# A nanobody against an L7Ae family ribosomal protein

An aspartate stood on one helix of our target, offering its negative charge beside a stretch of hydrophobic side chains and exposed backbone. The target was an L7Ae/L30e/S12e/Gadd45 family ribosomal protein from Lactobacillaceae, and the binder was a nanobody. Every structure and binding outcome here was a computational estimate, and nothing was measured.

The target sequence: MNKQKIINFLGIATKASKIITGTELVGNAVAGGKAKLVLVSLDISERSLKDIVNKTDYYQVPMYQVLTDEEIMLATGKNRKLIAITDVGIAKKFKELIN

The starting nanobody: QVQLVESGGGLVQAGGSLRLSCAVSGRTFSILIVGWFRQAPGKEREFVAGIIWVTGKTYVADSAKGRFTISRDNAKNSVYLQMDSLKPEDTALYYCAAARLLYPGARENPEEYDYWGQGTQVTVSS

The predicted pose of the binder on its target:
């Protein structure tokens, strides 16, 4: 796993408008089928993690916890805990980069 | 990284019970699921039970439903497999495994697990 490549690719996905951020919007994207992959901050609270894990597990959406708040800020320019990837191809690329 | 150490295996008569333990150490904050797999001689590893690390939600294979219970002790960073009503066909090497992802189908697929213990032998005699 190469964190710098993951950070850089998240920046690309952000510039391409292929992400949704924010707790409510990501939750809706998971339930509505728009989220193809969810990235969750390593710095998220236990309660918030339980909430998103319950949704991603119920709706069977892949989820990774690999970036810190700082790394997400570097990649997206936003202080966010949750990021939904909405493009299937981009989600597949993230899976390859993380593995 | 993450280390997993199993214990609690042994020889037990059919109908008996064993409790397996998996001590999880290292960088545990990235672990999303811990699972138990087993492998009998000449067979592939098969899923037995899993627990989602943060929520405590559990999954148990059909062959073990009603007989095996998986649990976690948060204070000890340990996962347990309570095995009751043991049968000779439960004889196998039992592995604890952990994964960094929560992916549809990942719970039962050993290829999706990143970290593995060395295994602990369970032998059930008739």
């Amino acid at each position: 796993m190469n964190k710098q490549k993951i950070i850089n690719f998240l920046g690309i996905a952000t510039k391409a408008s292929k992400i949704i951020t924010g707790t409510e919007l990501v939750g809706n994207a998971v339930a509505g089928g728009k989220a193809k992959l969810v990235l969750v901050s390593l710095d998220i609270s236990e309660r918030s993690l339980k909430d998103i894990v319950n949704k991603t597990d119920y709706y069977q959406v892949p989820m990774y916890q690999v970036l810190t708040d700082e790394e997400i800020m570097l990649a997206t320019g936003k202080n966010r805990k949750l990021i939904a990837i909405t493009d299937v191809g981009i989600a597949k690329k993230f899976k390859e980069l993380i593995n | 990284q993450v280390q997993l150490v199993e214990s609690g295996g042994g020889l037990v008569q059919a109908g008996g019970s064993l409790r397996l333990s998996c001590a999880v150490s290292g960088r545990t904050f990235s672990i999303l699921i811990v699972g138990w797999f087993r492998q009998a001689p000449g067979k592939e590893r098969e899923f037995v039970a899993g627990i989602i690390w943060v929520t405590g939600k559990t999954y148990v294979a059909d062959s073990a439903k009603g007989r095996f219970t998986i649990s976690r002790d948060n204070a000890k960073n340990s996962v347990y497999l309570q095995m009751d009503s043991l049968k000779p066909e439960d004889t196998a090497l039992y592995y604890c495994a952990a994964a960094r992802l929560l992916y549809p189908g990942a719970r039962e697929n050993p290829e999706e697990y990143d970290y593995w213990g060395q295994g602990t032998q369970v032998t059930v005699s008739s």

Numbering ran sequentially along each chain, without an antibody scheme. The aspartate was the target's D57, and in the starting model the binder's K57, Y59 and R107 all reached for it. Nearby, the binder's CDR3 lay along the target's loop from Q60 to Y64, while CDR1 met the target's L42 and M63. Each mutant was built on the running best and compared with it.

## Along the target's helix and loop

We begin with L32W and P104I: relative to the running best, predicted binding deteriorated. The binder's L32, in CDR1, had rested against the target's M63, and P104, in CDR3, against its Q60. The mutant could not be placed reliably, so crowding by tryptophan and a loop loosened without proline were only guesses.

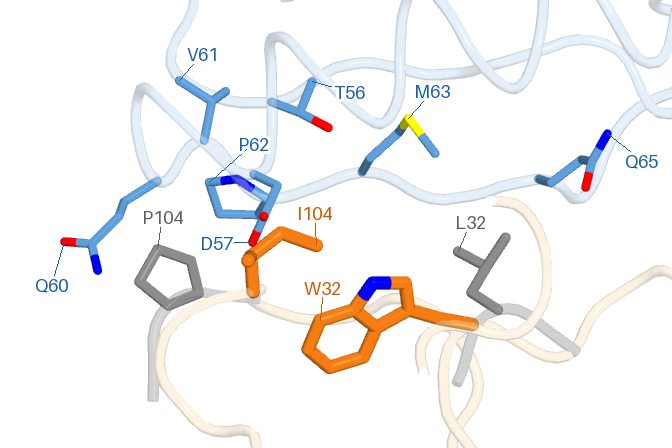
L32W and P104I near the target's Q60 and M63, with old side chains gray, new ones orange and target residues blue. Dashes in these pictures mark polar contacts in a single prediction; the text follows the consensus of the predictions, so the two can differ.

Under L101V and L102A, in CDR3, predicted binding was worse. The binder's L101 had leaned on the target's Y64, and L102 had made a backbone-to-backbone hydrogen bond with the target's M63. Shorter side chains may have supported this stretch less well, but there was no dependable model to check.

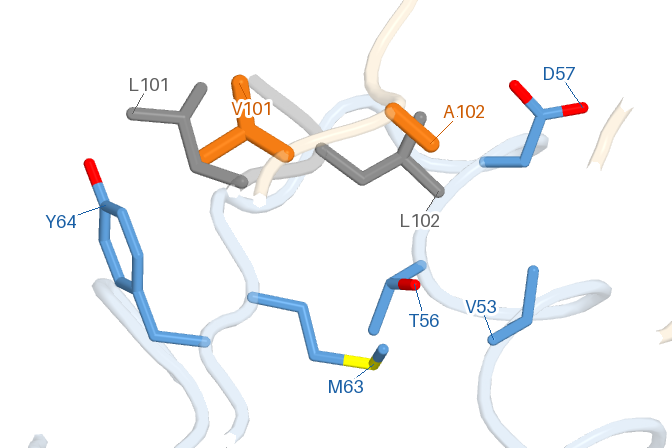
L101V and L102A beside the target's M63 and Y64.

L32F with R100S, set against the running best, came out worse in the prediction. Phenylalanine replaced the leucine facing the target's M63, and serine replaced a CDR3 arginine that only grazed the target. The complex was too uncertain to explain the decline.

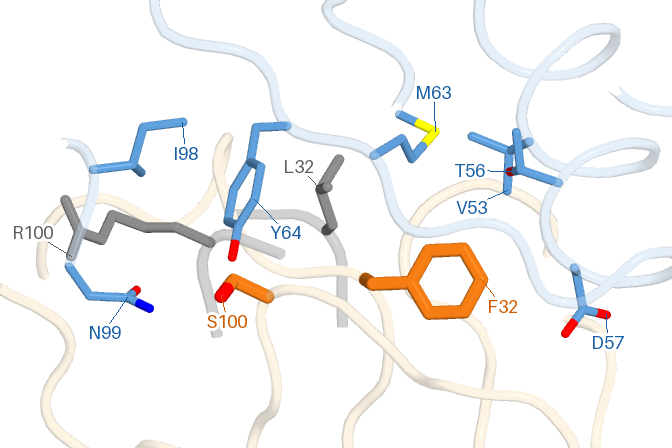
L32F and R100S near the target's M63, I98 and N99.

With V54L and K57R in CDR2, the binder was expected to bind less well. Its V54 had nestled against the target's L49, K50 and V53, while its K57 formed a salt bridge with the target's D57. Arginine kept the charge, so leucine's bulk was a tempting suspect, though no trustworthy pose emerged.

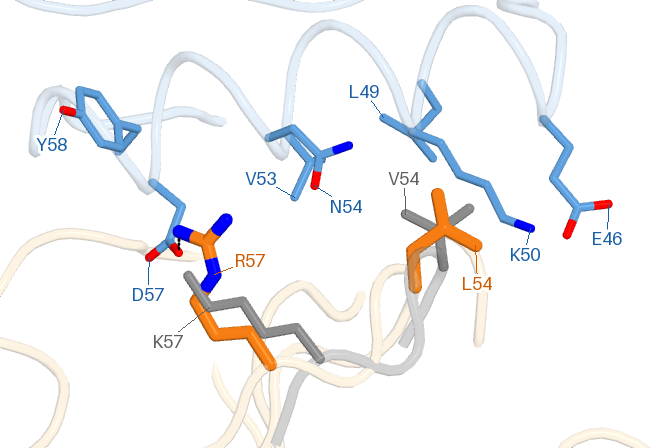
V54L and K57R by the target's L49, K50, V53 and D57.

For V54F, L102P and Y103L, predicted binding fell. The binder's position 54 grew again, proline removed the backbone NH at 102, and leucine gave up Y103's hydrogen bond to the target's K95. With the docking unresolved, any of these could have mattered.

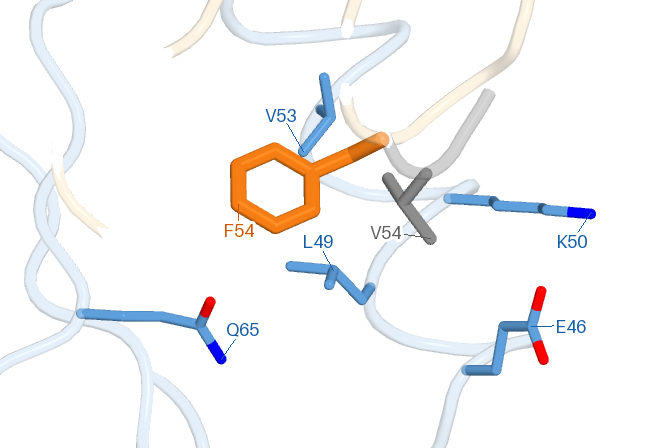
V54F facing the target's L49, K50 and V53.

Under R100H and L102A, modelled binding was also worse. The binder's R100 had contributed little direct contact, and alanine could in principle still make the backbone bond to the target's M63. Losing the side chain at 102 may have hurt, but the model was again inconclusive. The starting design remained the running best.

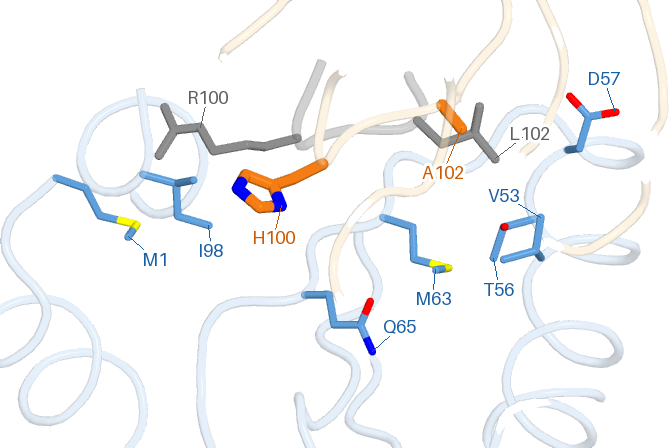
R100H and L102A near the target's M63 and Q65.

## CDR3 and its neighbors, around the target's K95

L101N with Y103D, compared with the running best, was predicted to bind better. The binder's N101 kept the contact with the target's Y64. D103 stayed against the target's P62 and turned tyrosine's hydrogen bond to K95 into a salt bridge, a natural pairing for a lysine. Elsewhere, the binder's L32 and P104 picked up the target's L49 and V61 respectively, while its F29 left the target's L42. Both edits were carried forward.

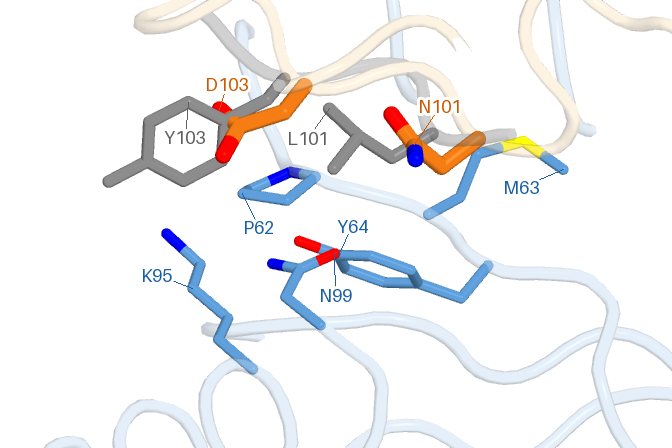
L101N and Y103D with the target's P62, Y64 and K95.

With L32Y and P104V in place, the binder was expected to bind far worse. Its L32 had been touching the target's L49 and M63, and its P104 the target's Q60 and V61. No credible arrangement replaced those contacts, so I could not separate the larger ring from the missing proline.

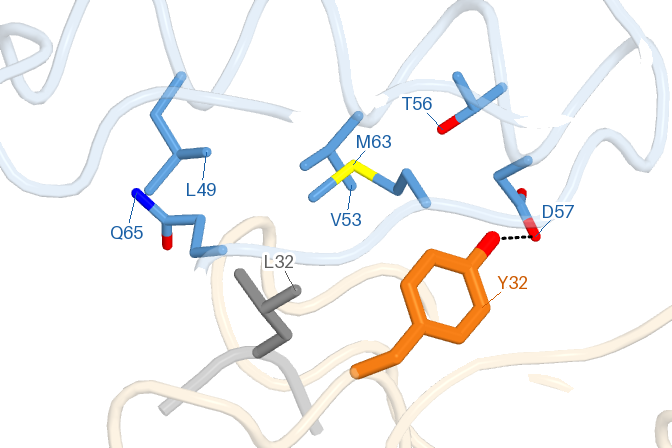
L32Y near the target's L49, V53, D57 and M63.

For S30F and R100D, predicted binding declined. In CDR1, a serine that had only skimmed the target became a phenylalanine that lay against its L42 and made a backbone hydrogen bond to its Q65. The binder's position 100 stayed peripheral despite the reversed charge. These contacts did not explain the result.

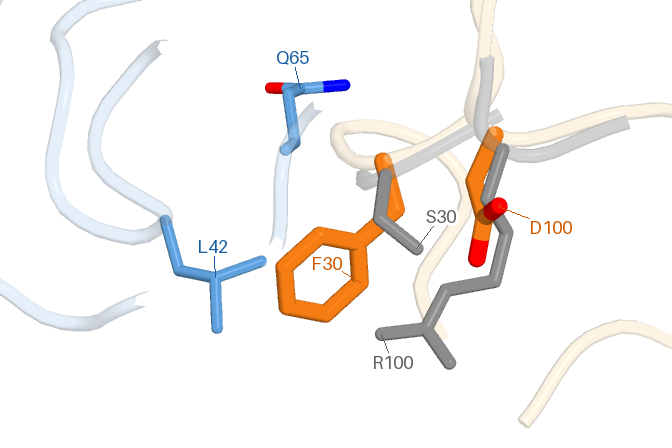
S30F and R100D beside the target's L42 and Q65.

Under Y59G, P104R and E112I, computed binding was worse. Glycine erased the binder's hydrogen bond from position 59 to the target's D57. R104 kept the target's Q60 but lost V61, and I112, in CDR3, merely brushed the target's N99, as glutamate had. Either lost contact could account for the decline.

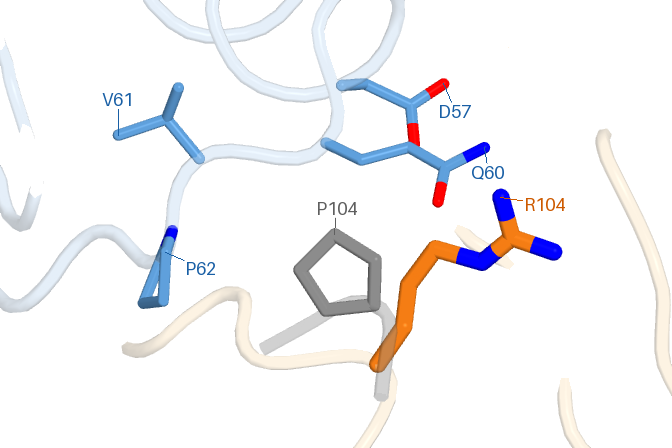
P104R by the target's Q60, V61 and P62.

N101L with D103L, against the running best, came out worse in the prediction. The two leucines still met the target's Y64 and P62, but the salt bridge to its K95 vanished, as did the contact between the binder's P104 and the target's V61. I inferred that hydrophobic contact was a poor substitute for the charge pair, although both positions had changed.

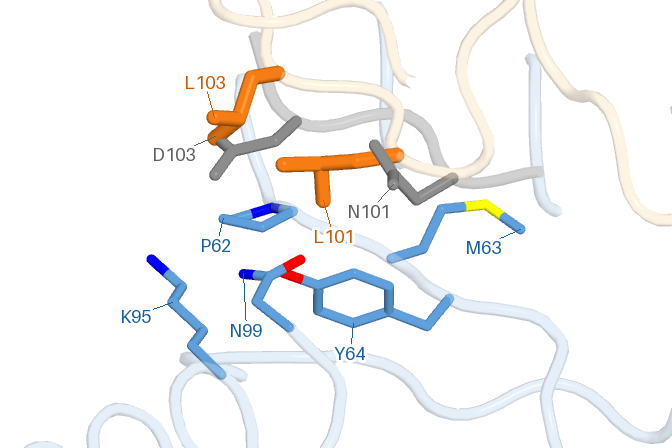
N101L and D103L with the target's P62, Y64 and K95.

## CDR1, CDR3 and the target's exposed backbone

With F29L and E112R, the binder was expected to bind better. Its F29 had by then no stable partner, whereas L29 settled against the target's E46. R112 made fuller contact with the target's N99, and the binder's P104 shifted from the target's V61 to P62. Either new side chain might have fitted its edge of the site better, and both were kept.

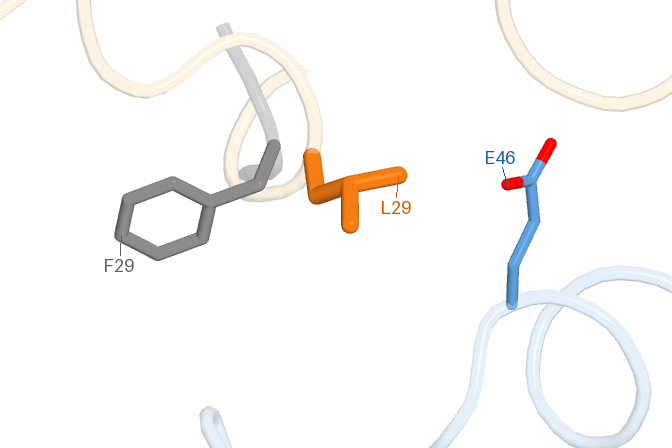
F29L next to the target's E46.

For T55S, R100Y and R107N, predicted binding deteriorated. The binder's Y100 gained contacts with the target's M1 and V66, plus a backbone-to-backbone bond with Q65. However, serine at 55 in CDR2 lost threonine's contact with the target's V53, and N107 in CDR3 lost arginine's faint touch on D57 and Q60. Those losses may have outweighed the gain.

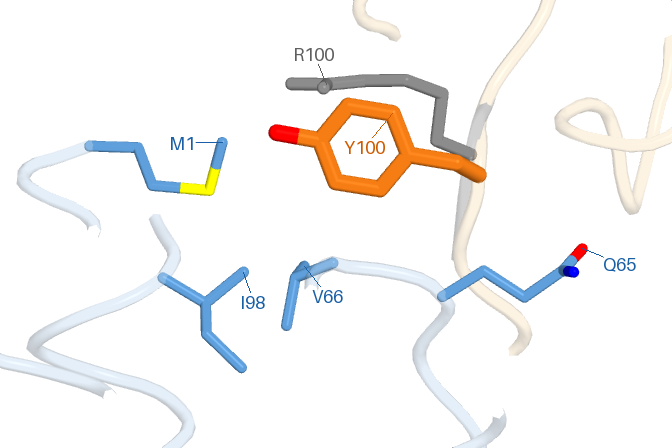
R100Y among the target's M1, Q65 and V66.

Under L32Y, L102F and A106S, predicted binding was better. The binder's position 32 moved from the target's L49, M63 and Q65 to lie against V53 and hydrogen-bond to D57. F102 preserved the backbone bond to the target's M63 and spread its ring over Q60, V61 and P62, while S106 stayed clear of the target.

The binder's R27 and N101 also gained hydrogen bonds to the target's backbone, at L42 and Q65 respectively, though contacts with its P62 and N99 were lost from the binder's D103 and R112. All three edits went forward. L32Y had fared badly alongside P104V, so its effect apparently depended on the surrounding residues, or had been masked.

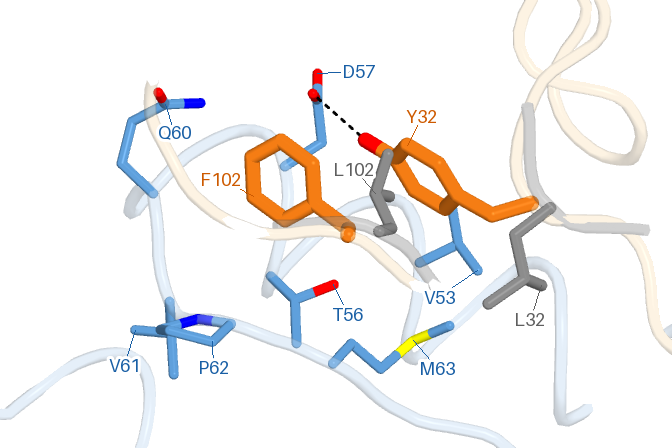
L32Y and L102F with the target's V53, D57, Q60, V61, P62 and M63.

L29F with S30D, versus the running best, was computed to bind far worse. The binder's position 29 abandoned the target's E46 and L49 for L42, and D30 made only glancing contact. Hydrogen bonds disappeared from the binder's R27 to the target's L42 backbone, and from D103 and R112 to the target's Y64. The ring may have displaced CDR1, or the new acid may have been unwelcome near the target's D43 and E46.

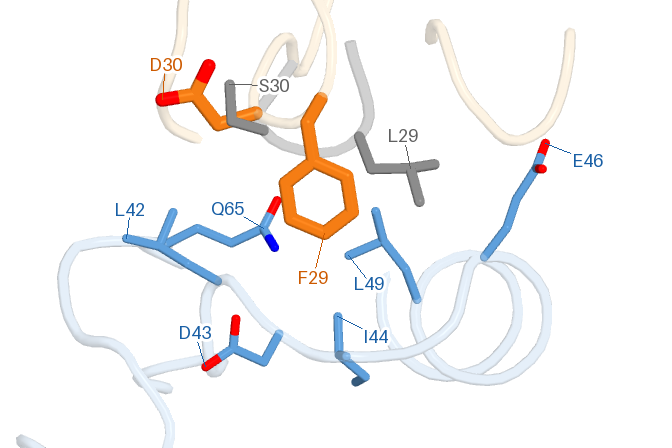
L29F and S30D near the target's L42, D43, E46 and L49.

## Around the target's D57 and Q65

With I52Q and K57R in CDR2, the binder was expected to bind better. Its Q52 lay against the target's V53, which isoleucine had hardly reached. Its R57 kept the salt bridge to the target's D57 and added a hydrogen bond to N54, as arginine's broad charged group allows. The binder's Y32 and F102 gained the target's M63 and D57 respectively, while its R112 lost a bond to Y64. Both edits were retained, which made V54L the likelier problem in the earlier pairing with K57R.

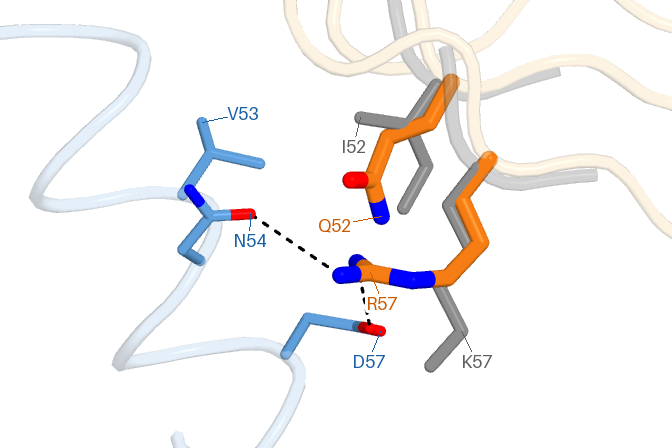
I52Q and K57R with the target's V53, N54 and D57.

For Y32F and Y59E, predicted binding dropped sharply. The binder's F32 still touched the target's V53 and M63, but both edited positions lost their hydrogen bonds to the target's D57, and glutamate may have been repelled by it. The binder's Q52 and T55 moved in on that aspartate, evidently without compensating. Its L29 and V54 also lost the target's L49, and its R27 lost a salt bridge to D43.

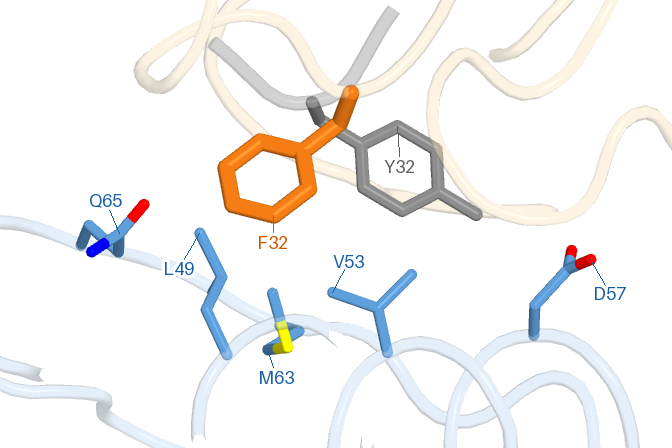
Y32F near the target's V53, D57 and M63.

Under A99M and R100Q, in CDR3, predicted binding was better. The binder's position 99 made no lasting target contact before or after, but Q100 replaced arginine's fleeting touches with a hydrogen bond to the target's Q65 backbone. The binder's R27 and P104 gained the target's L42 and V61 respectively, while F102 lost D57 and Q60. The new amide bond was a plausible reason, though methionine could have helped shape the loop. Both edits were kept.

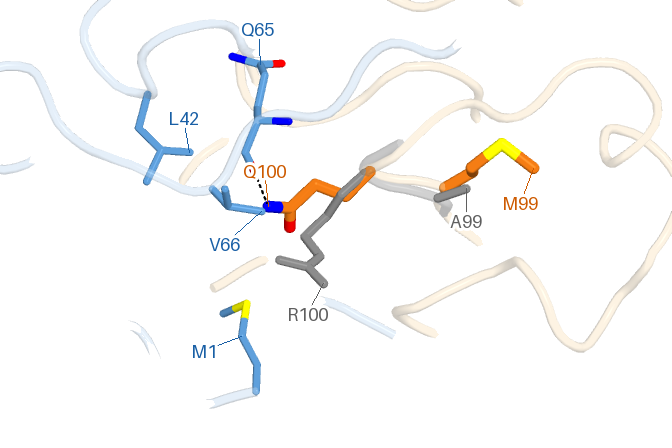
A99M and R100Q near the target's M1, Q65 and V66.

Y32Q with R57G, against the running best, came out far worse in the prediction. The binder's Q32 hydrogen-bonded to the target's Q65 but surrendered the ring's contacts with V53 and M63. Glycine removed the salt bridge to the target's D57, and the binder's Q52 lost its hydrogen bond there too. One new polar contact apparently could not repay all this.

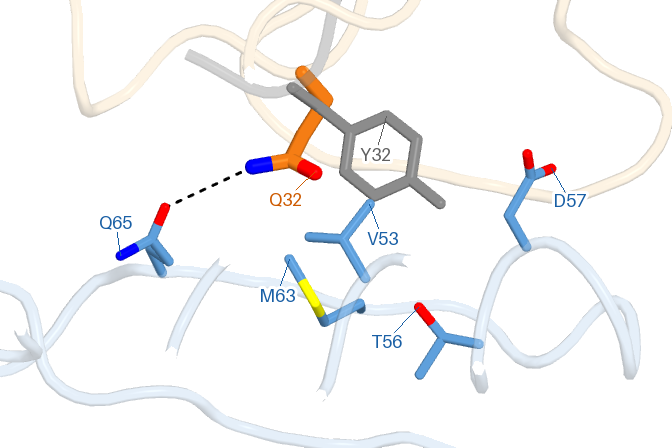
Y32Q near the target's V53, M63 and Q65.

## What the target asked of a binder

The best design overall was the mutant that added A99M and R100Q. It also carried F29L, L32Y, I52Q, K57R, L101N, L102F, Y103D, A106S and E112R. Its modelled interface was confident, and it was predicted to bind far better than the start.

Its sequence: QVQLVESGGGLVQAGGSLRLSCAVSGRTLSIYIVGWFRQAPGKEREFVAGIQWVTGRTYVADSAKGRFTISRDNAKNSVYLQMDSLKPEDTALYYCAAMQNFDPGSRENPERYDYWGQGTQVTVSS

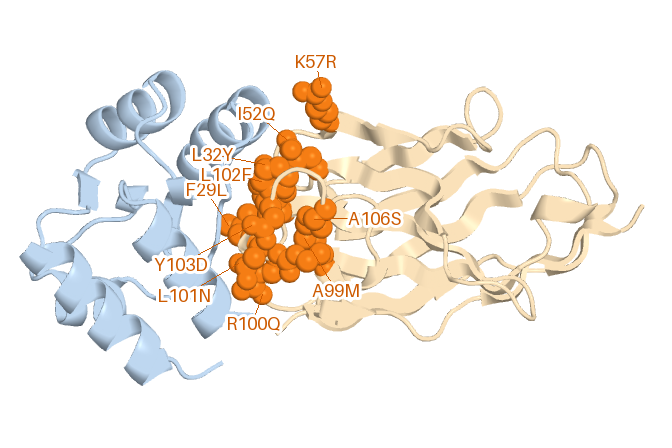
The whole final complex, with the target pale blue, the binder pale orange and side chains that differ from the start as orange spheres.

Because edits always came in groups, these lessons remained inferences. The predictions favored surrounding the target's D57 with a positive charge and hydrogen-bond donors, here the binder's R57, Q52 and Y59. They favored an acid at binder position 103 for the target's K95, and amides at 100 and 101 for its Q65 backbone.

For the target's helix, they favored compact side chains at binder positions 29, 54 and 55, namely leucine, valine and threonine, with tyrosine at 32 spanning the target's V53 and M63. For its loop, they favored phenylalanine at binder position 102, with the backbone bond to M63 intact, and proline at 104.

The predictions argued against mutants that enlarged the binder's V54, replaced its P104, shrank position 102 or restored the ring at 29 alongside an acid at 30. They also consistently disfavored those that removed the binder's charged partner for the target's K95, or stripped away its partners for the target's D57.